Designing a minibinder against a bacterial antitoxin

The starting design is an 81-residue minibinder that lays two helices against a mostly helical surface of a bacterial antitoxin. All structures and outcomes here are computed rather than measured, so each change in binding reflects how a prediction rates that variant's interface.

Target sequence: MAEVTIKIPDDIKDILGEINEMIYVEAVKEIARKKITYVQRRLKEMRKKIAIYEAKYGKSYGEFSQNVPDTLKGHDDWIEWSYLVDIADELAKKIEKLRFLIG

Starting binder sequence: MIELFDDDEDIIEEFYARLRPMRKALRKAYEKAKKKGGSDSKEISKFERIKVRIMIRLKEFARELGLSEEEIELAIAYLLQ

Backbone model:
């Protein structure tokens, strides 16, 4: 089997490696930008749902959690509100990580 | 341009995203009942009612996601640890 070897000067190899790294980094940043938009939309939706509970009970989640009404409705609302608060916190943290990745 | 979603990993991740807050809520309710109502049956009964609601809602959510009954039982066991 015959092989052809092309000699590339070392300084050219370095530049080609840098260009490939730059292309990879820009592709990662583009993916992160799309993901940030999606996560921001989800966070806004979660906060809207949280605001409905805040208006319904006239309390913050922390205040409501201190004395949850002993009713089916109160328990169901507390469980759902607890989920929303936890998800909103996770989404906010994910946004901060994605923003750092974009620079 | 490229979307890397829509597989079983997203469903499993969504389920655990619901399960973790439910477990935290259950632990919080337990600790509150333990402190406030040591021997007070009203606070213990309230905790038991909250626990039952959490289990029911978890089962409903798991079934909506298509989890098997075996997976649901494992999730309930995890919730109650």
């Amino acid at each position: 089997m015959a092989e052809v070897t092309i000699k590339i000067p070392d300084d050219i190899k370095d530049i080609l490696g840098e260009i490939n790294e730059m292309i990879y980094v820009e592709a990662v940043k583009e993916i992160a930008r799309k993901k940030i938009t999606y996560v921001q939309r989800r966070l806004k939706e979660m906060r809207k749902k949280i605001a409905i509970y805040e208006a319904k009970y006239g309390k913050s989640y922390g205040e409501f959690s201190q004395n949850v009404p002993d009713t089916l409705k109160g328990h169901d609302d507390w469980i759902e509100w607890s989920y929303l608060v936890d998800i909103a916190d996770e989404l906010a943290k994910k946004i901060e990580k994605l923003r750092f990745l974009i620079g | 341009m490229i979307e890397l979603f829509d597989d079983d990993e997203d469903i499993i991740e969504e389920f655990y995203a619901r399960l973790r807050p439910m477990r935290k809520a259950l632990r919080k309710a337990y600790e509150k009942a333990k402190k406030k109502g040591g021997s007070d049956s009203k606070e213990i009964s309230k905790f038991e009612r909250i626990k039952v609601r959490i289990m029911i809602r978890l089962k409903e959510f798991a079934r909506e996601l298509g989890l098997s009954e075996e997976e649901i039982e494992l999730a309930i066991a995890y919730l109650l640890q």

On the binder's first helix, Pro21 rests against target Tyr83 and Asp86, while Ala25 and Ala29 meet target Trp78. On its second helix, Ile50 touches target His75 and Trp78, and Ile54 touches target Ile79. Around this patch, binder arginines and a lysine form salt bridges with target Asp70, Asp76, Glu80, Asp86 and Glu90.

Each candidate is built from the baseline, the best design so far, and compared with it. Residues belong to the binder unless marked as the target's.

1. Met1Asp changes the first residue, which lies in a loop without lasting target contact. In terms of predicted binding, it makes the binder inferior to the baseline. No reliable bound arrangement emerges, and the contacts do not explain the loss.

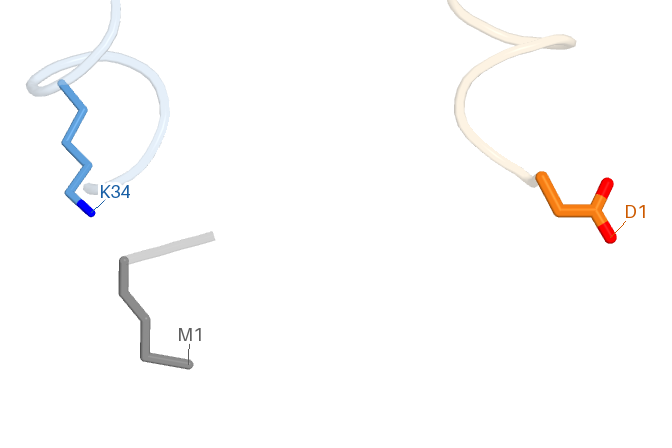
Met1Asp overlaid on the baseline pose near target Lys34, with the old side chain gray, the new one orange and target residues blue. Each close-up shows one of several predicted models, with close polar atoms joined by dashes; the discussion ignores those that don't recur across predictions.

2. Lys32Glu+Lys36Glu reverses two charges on the first helix. Lys32 hydrogen-bonds to the backbone of target Ser65 and Gln66, and Lys36 grazes the latter. Swapped into the baseline, the pair severely impairs modelled binding. The binder's placement becomes uncertain, perhaps because glutamate cannot donate lysine's hydrogen bonds and adds negative charge near an acidic surface.

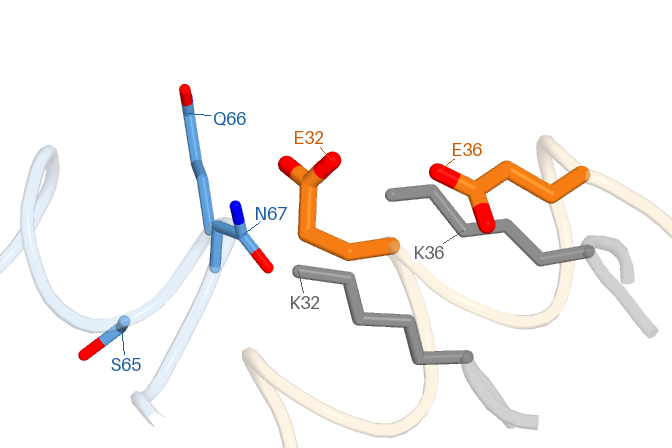
Lys32Glu+Lys36Glu overlaid on the baseline pose beside target Ser65, Gln66 and Asn67.

3. Arg20Asn+Arg57Thr replaces an arginine on each helix. Arg20 pairs with target Glu90, while Arg57 pairs with target Glu80 and touches target Ile79. The predicted interface is plausibly far less stable, with no dependable pose. Losing positive charge may be responsible, though neither mutation can be singled out.

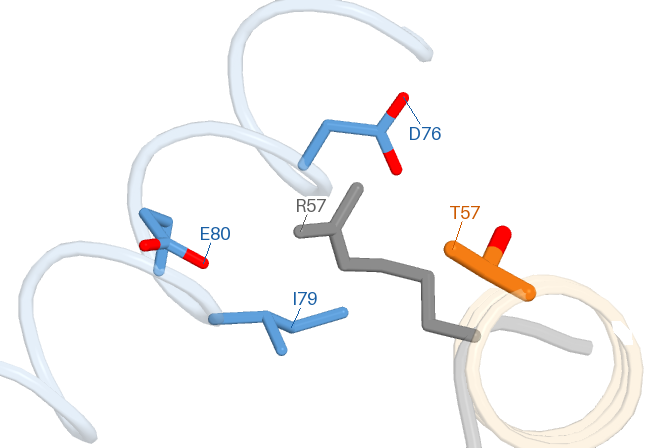
Arg57Thr overlaid on the baseline pose beside target Asp76, Ile79 and Glu80.

4. Phe5Leu+Lys28Glu+Arg49Glu spans a loop and both helices. Phe5 has no regular partner, Lys28 brushes target Tyr61 and Trp78, and Arg49 pairs with target Asp70. In silico, the combination should sharply lower affinity. Its contacts cannot be assigned, but repulsion between Glu49 and target Asp70 is one possible cause.

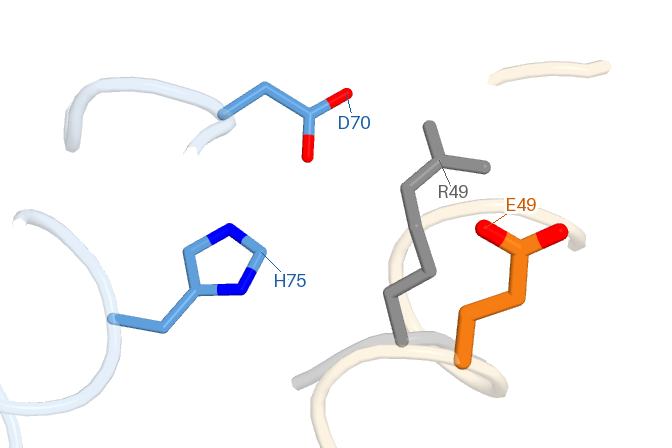
Arg49Glu overlaid on the baseline pose beside target Asp70 and His75.

5. Phe5Trp+Arg18Asn+Arg57Lys enlarges the same loop residue and replaces the arginines paired with target Glu80. Arg18, on the first helix, also lies against target Tyr83. Once these mutations are introduced, the modelled interaction weakens greatly, leaving no clear pose. Lysine keeps the charge at position 57, so the short, neutral Asn18 is a reasonable suspect.

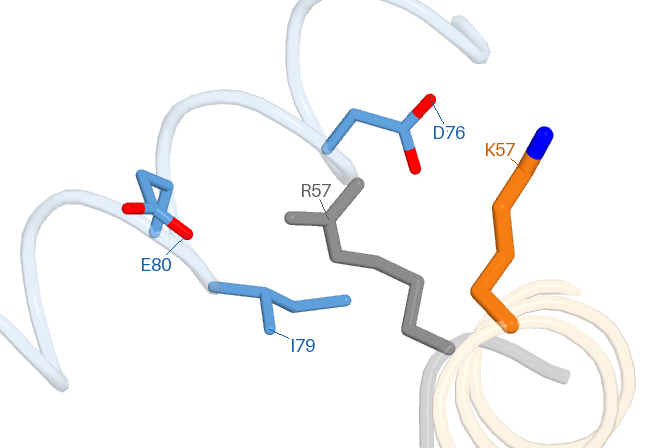
Arg57Lys overlaid on the baseline pose beside target Asp76, Ile79 and Glu80.

6. Lys46His+Ile50Trp+Arg53Tyr puts rings along the second helix. Lys46 contacts target Asp70 and the backbone of target Val68, Ile50 meets target His75 and Trp78, and Arg53 touches target Leu72, Asp76 and Ile79. This variant's affinity is estimated to be lower than the baseline's. Its position is unresolved, and the rigid rings may fit poorly where slimmer side chains sat.

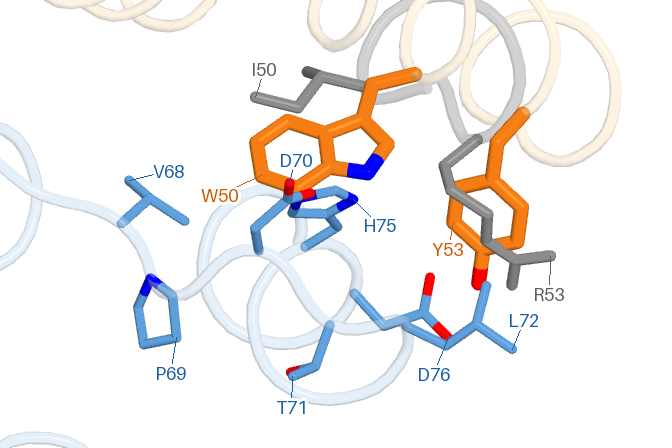
Ile50Trp+Arg53Tyr overlaid on the baseline pose near target Asp70, Leu72, His75 and Asp76.

7. Arg18Lys+Lys46Gln alters the partner of target Glu80 and Tyr83, along with the lysine reaching the target's loop at Val68 and Asp70. For predicted binding, the pair makes the binder far inferior to the baseline. No trustworthy pose results. Lysine may be a poor substitute for arginine's flat guanidinium group, or position 46 may need its charge.

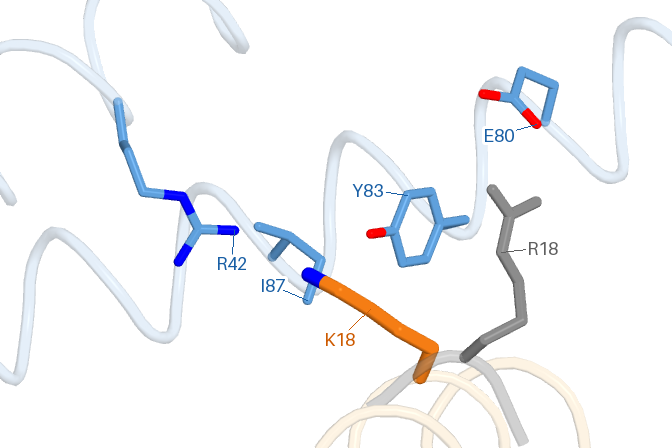
Arg18Lys overlaid on the baseline pose among target Arg42, Glu80, Tyr83 and Ile87.

8. Lys32Glu+Ile50Phe+Ile54Ala changes the lysine beside target Ser65 and Gln66 and the isoleucines covering target His75, Trp78 and Ile79. Placed in the baseline, these mutations badly impair computed binding, and the docking becomes uncertain. Enlarging one isoleucine while shrinking the other could spoil the hydrophobic fit, although the charge reversal may also contribute.

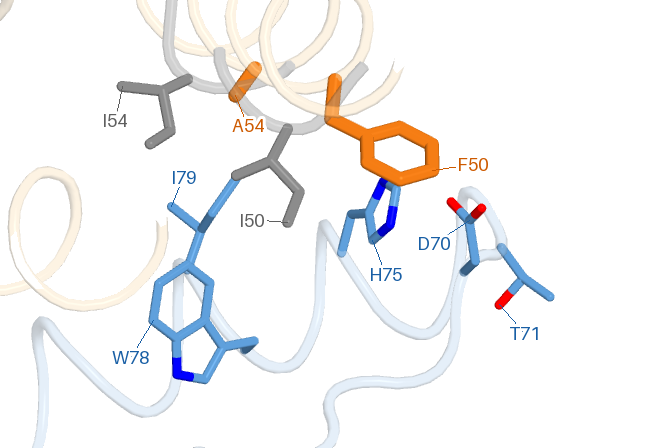
Ile50Phe+Ile54Ala overlaid on the baseline pose near target His75, Trp78 and Ile79.

9. Arg18Val+Lys46Tyr puts uncharged side chains where basic ones meet target Glu80 and Asp70. The modelled interface is plausibly much less stable. No firm arrangement emerges, and lost electrostatic attraction at either site is a possible explanation.

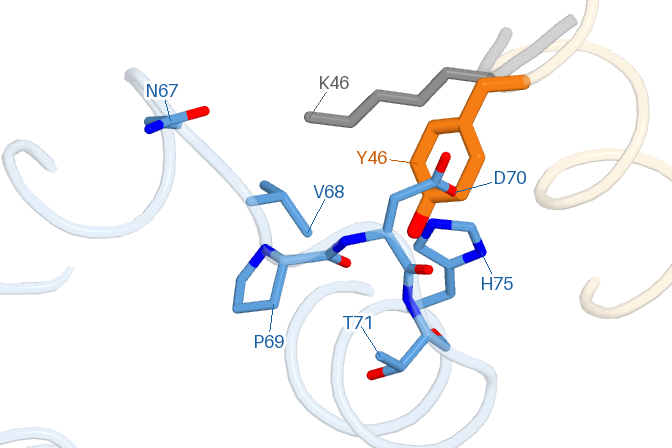
Lys46Tyr overlaid on the baseline pose near target Val68, Pro69 and Asp70.

10. Phe5Trp+Arg18Val+Arg53Asp changes the loop phenylalanine, which has no steady partner, and the arginines paired with target Glu80 and Asp76. In silico, affinity should fall steeply. The new contacts are uncertain, but valine cannot keep a salt bridge, and Asp53 could repel target Asp76.

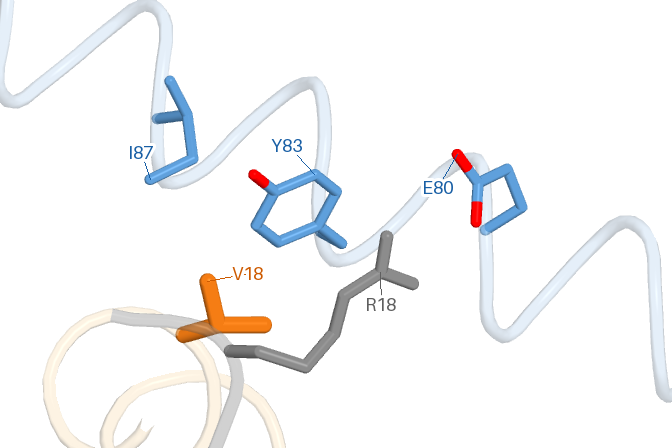
Arg18Val overlaid on the baseline pose beside target Glu80, Tyr83 and Ile87.

11. Ala25Leu enlarges a first-helix residue whose methyl group touches target Trp78. Once it is introduced, the predicted interaction strengthens greatly, and this candidate replaces the starting design as the baseline. Leu25 keeps that contact and also reaches target Ile79 and Ser82, while Arg57 leaves target Ile79. Leucine probably fills space that alanine leaves empty, burying more nonpolar surface. With only one mutation, the gain can be assigned to this position.

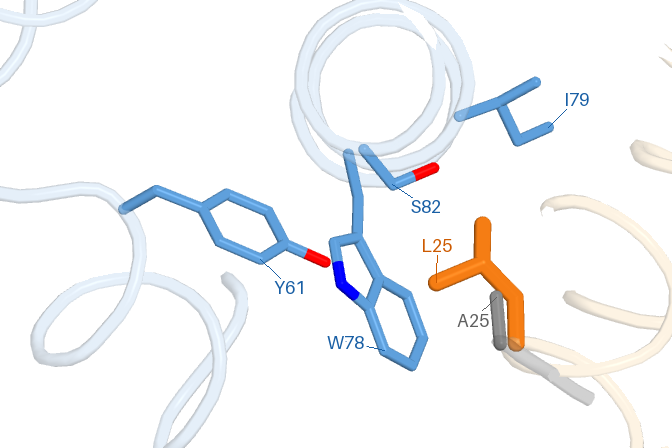
Ala25Leu among target Tyr61, Trp78, Ile79 and Ser82.

12. Glu13Thr+Arg18Met alters the first helix, where Glu13 only skims target Lys94 and Arg18 engages target Glu80 and Tyr83. The variant's affinity is estimated to be far below the baseline's, with no reliable pose. Methionine is long but cannot form a salt bridge, which suggests that length alone is insufficient at position 18.

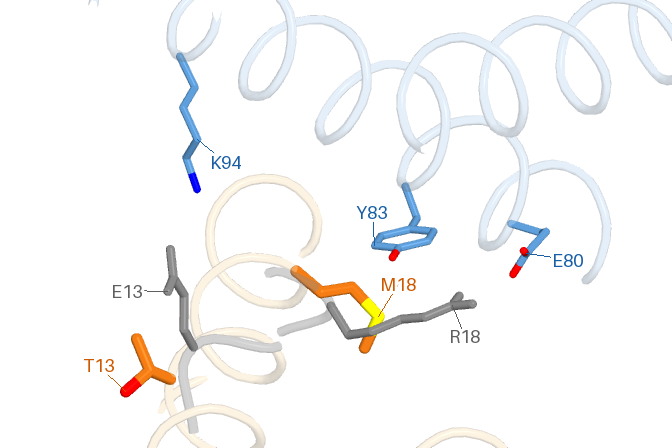
Glu13Thr+Arg18Met overlaid on the baseline pose near target Glu80, Tyr83 and Lys94.

13. Leu25Met exchanges the branched side chain against target Trp78, Ile79 and Ser82 for a flexible one. In predicted binding, the result is on par with the baseline, so Leu25 stays. Met25 touches the same residues, while Pro21 gains contact with target Ser82 and Arg57 regains target Ile79. The site seems to accept either shape of sizeable hydrophobic side chain.

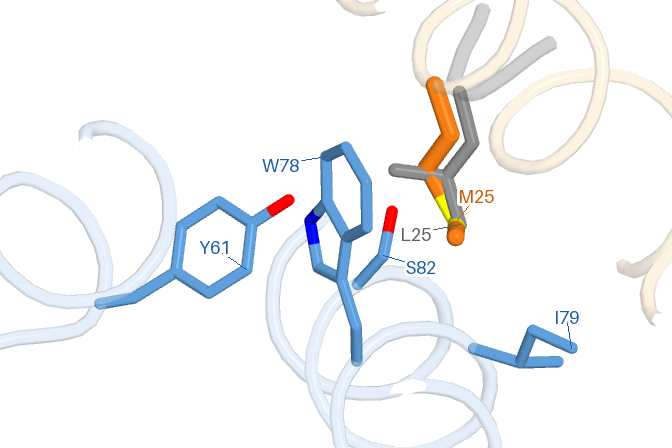
Leu25Met among target Tyr61, Trp78, Ile79 and Ser82.

14. Glu13Ile+Arg18Gln again changes the glutamate near target Lys94 and the arginine on target Glu80 and Tyr83. Swapped into the baseline, the pair strongly impairs modelled binding and leaves the pose unsettled. Glutamine can hydrogen-bond but lacks arginine's charged guanidinium. Suspicion again falls on position 18, though an effect of losing Glu13 cannot be excluded.

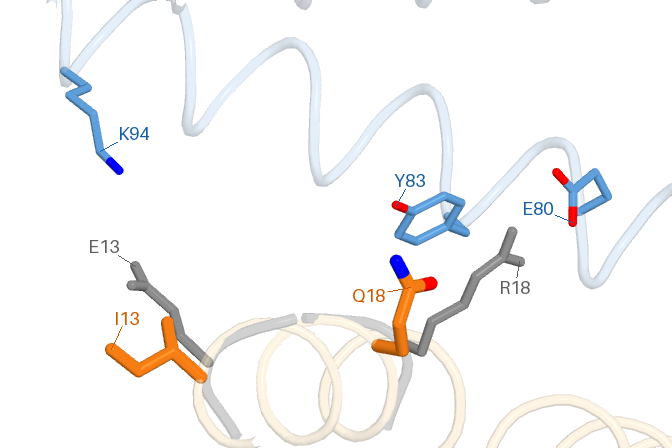
Glu13Ile+Arg18Gln overlaid on the baseline pose near target Glu80, Tyr83 and Lys94.

15. Glu14Trp+Lys46Val replaces a first-helix glutamate without persistent target contact and the lysine resting on target Asp70. The computed interface is plausibly far less stable, and its geometry is unclear. Valine may be too short and nonpolar for the target's loop, or tryptophan may crowd its surroundings.

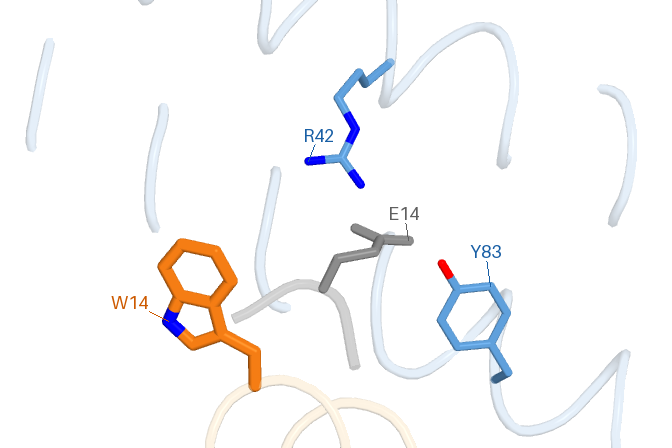
Glu14Trp overlaid on the baseline pose near target Arg42 and Tyr83.

16. Lys24Arg+Lys46Arg changes the first-helix lysine paired with target Asp86 and the second-helix lysine against target Asp70. In silico, the pair should raise affinity, and both mutations join the baseline. The arginines keep those contacts, and Arg24 adds a hydrogen bond to target Ser82. Elsewhere, Arg20 pairs with target Glu90, Pro21 trades target Asp86 for target Ser82, Arg53 reaches target His75, and Arg57 loses a salt bridge to target Asp76. Arginine may help by offering more hydrogen-bond donors at the same charge, but each mutation's share is unknown.

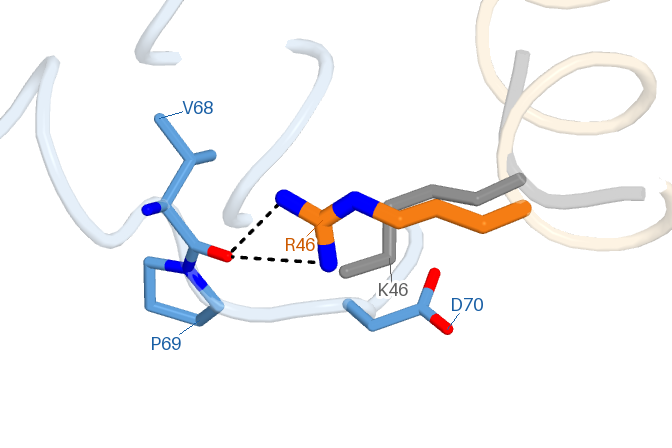
Lys46Arg beside target Val68, Pro69 and Asp70.

17. Arg53Ser shortens a second-helix residue that touches target Leu72 and His75 and pairs with target Asp76. Once it is introduced, the predicted interaction persists essentially unaltered, and the baseline keeps Arg53. Ser53 touches and hydrogen-bonds to target His75. Meanwhile Lys28 bonds to target Ser65, Arg49 settles against target Asp70, and Arg57 meets target Ile79. These contacts may offset the lost salt bridge.

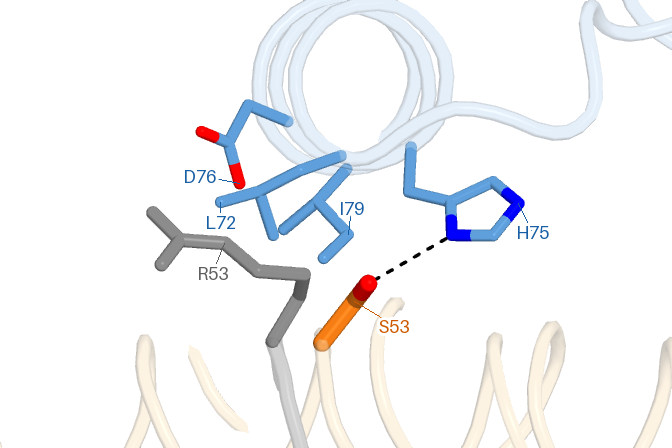
Arg53Ser among target Leu72, His75, Asp76 and Ile79.

18. Glu14Asp+Ala17Phe+Pro21Val changes successive turns of the first helix. Glu14 has no steady partner, Ala17 grazes target Tyr83, and Pro21 rests on target Ser82 and Tyr83. The variant's affinity is estimated to be higher than the baseline's, so all three are kept. Asp14 touches and hydrogen-bonds to target Tyr83, Phe17 spreads over target Tyr83, Asp86, Ile87 and Glu90, and Val21 meets target Ser82, Tyr83 and Asp86. The salt bridges from Arg20 to target Glu90 and from Arg57 to target Glu80 disappear. Fuller packing around the tyrosine may outweigh them, and removing proline may steady the helix, but no mutation is tested alone.

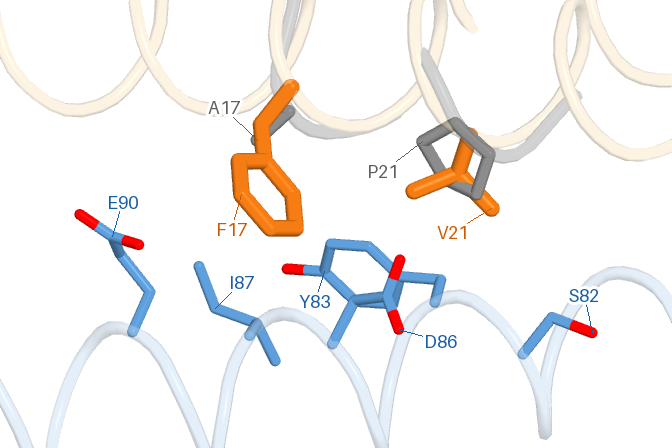
Ala17Phe+Pro21Val against target Ser82, Tyr83, Asp86, Ile87 and Glu90.

The best design overall carries Glu14Asp+Ala17Phe+Pro21Val+Lys24Arg+Ala25Leu+Lys46Arg. It is predicted to bind far better than the starting design, and its interface is modelled with confidence.

Final binder sequence: MIELFDDDEDIIEDFYFRLRVMRRLLRKAYEKAKKKGGSDSKEISRFERIKVRIMIRLKEFARELGLSEEEIELAIAYLLQ

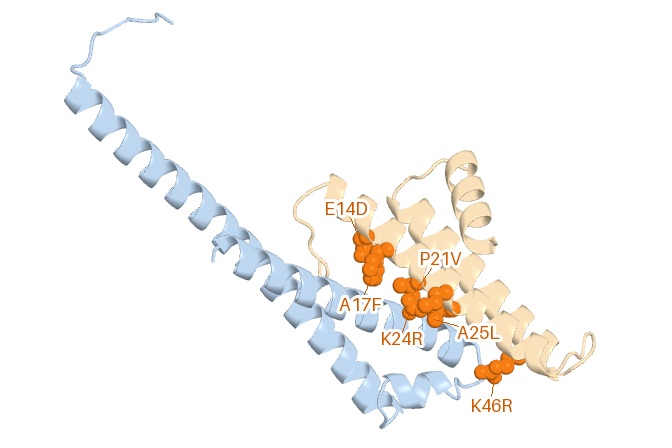
The whole final complex, with the target pale blue, the binder pale orange and side chains that differ from the start as orange spheres.

The predictions favor a binder that covers the target's helical face at Trp78, Ile79, Ser82 and Tyr83 with hydrophobic side chains. The clearest evidence is at position 25, where leucine far outperforms alanine and methionine does about as well as leucine. Met22, Ile50 and Ile54 complete this patch in the final model. Around target Tyr83, the favored set is Asp14 for hydrogen bonding, aromatic Phe17 and compact Val21, supported only as a group.

Around that center, the predictions favor positive side chains facing the target's acids: Arg18 at target Glu80, Arg24 at target Asp86, and Arg46 and Arg49 at target Asp70. Every candidate replacing Arg18 fares far worse, even with lysine, although each carries other mutations too. Some salt bridges appear dispensable, since position 53 tolerates serine and the final design does without those of Arg20 and Arg57.

The predictions disfavor acidic replacements for the basic residues at the interface, uncharged residues at position 46, and aromatic rings at position 50. All of these warnings come from combined mutations, so they are less certain than the preference for a sizeable hydrophobic side chain at position 25.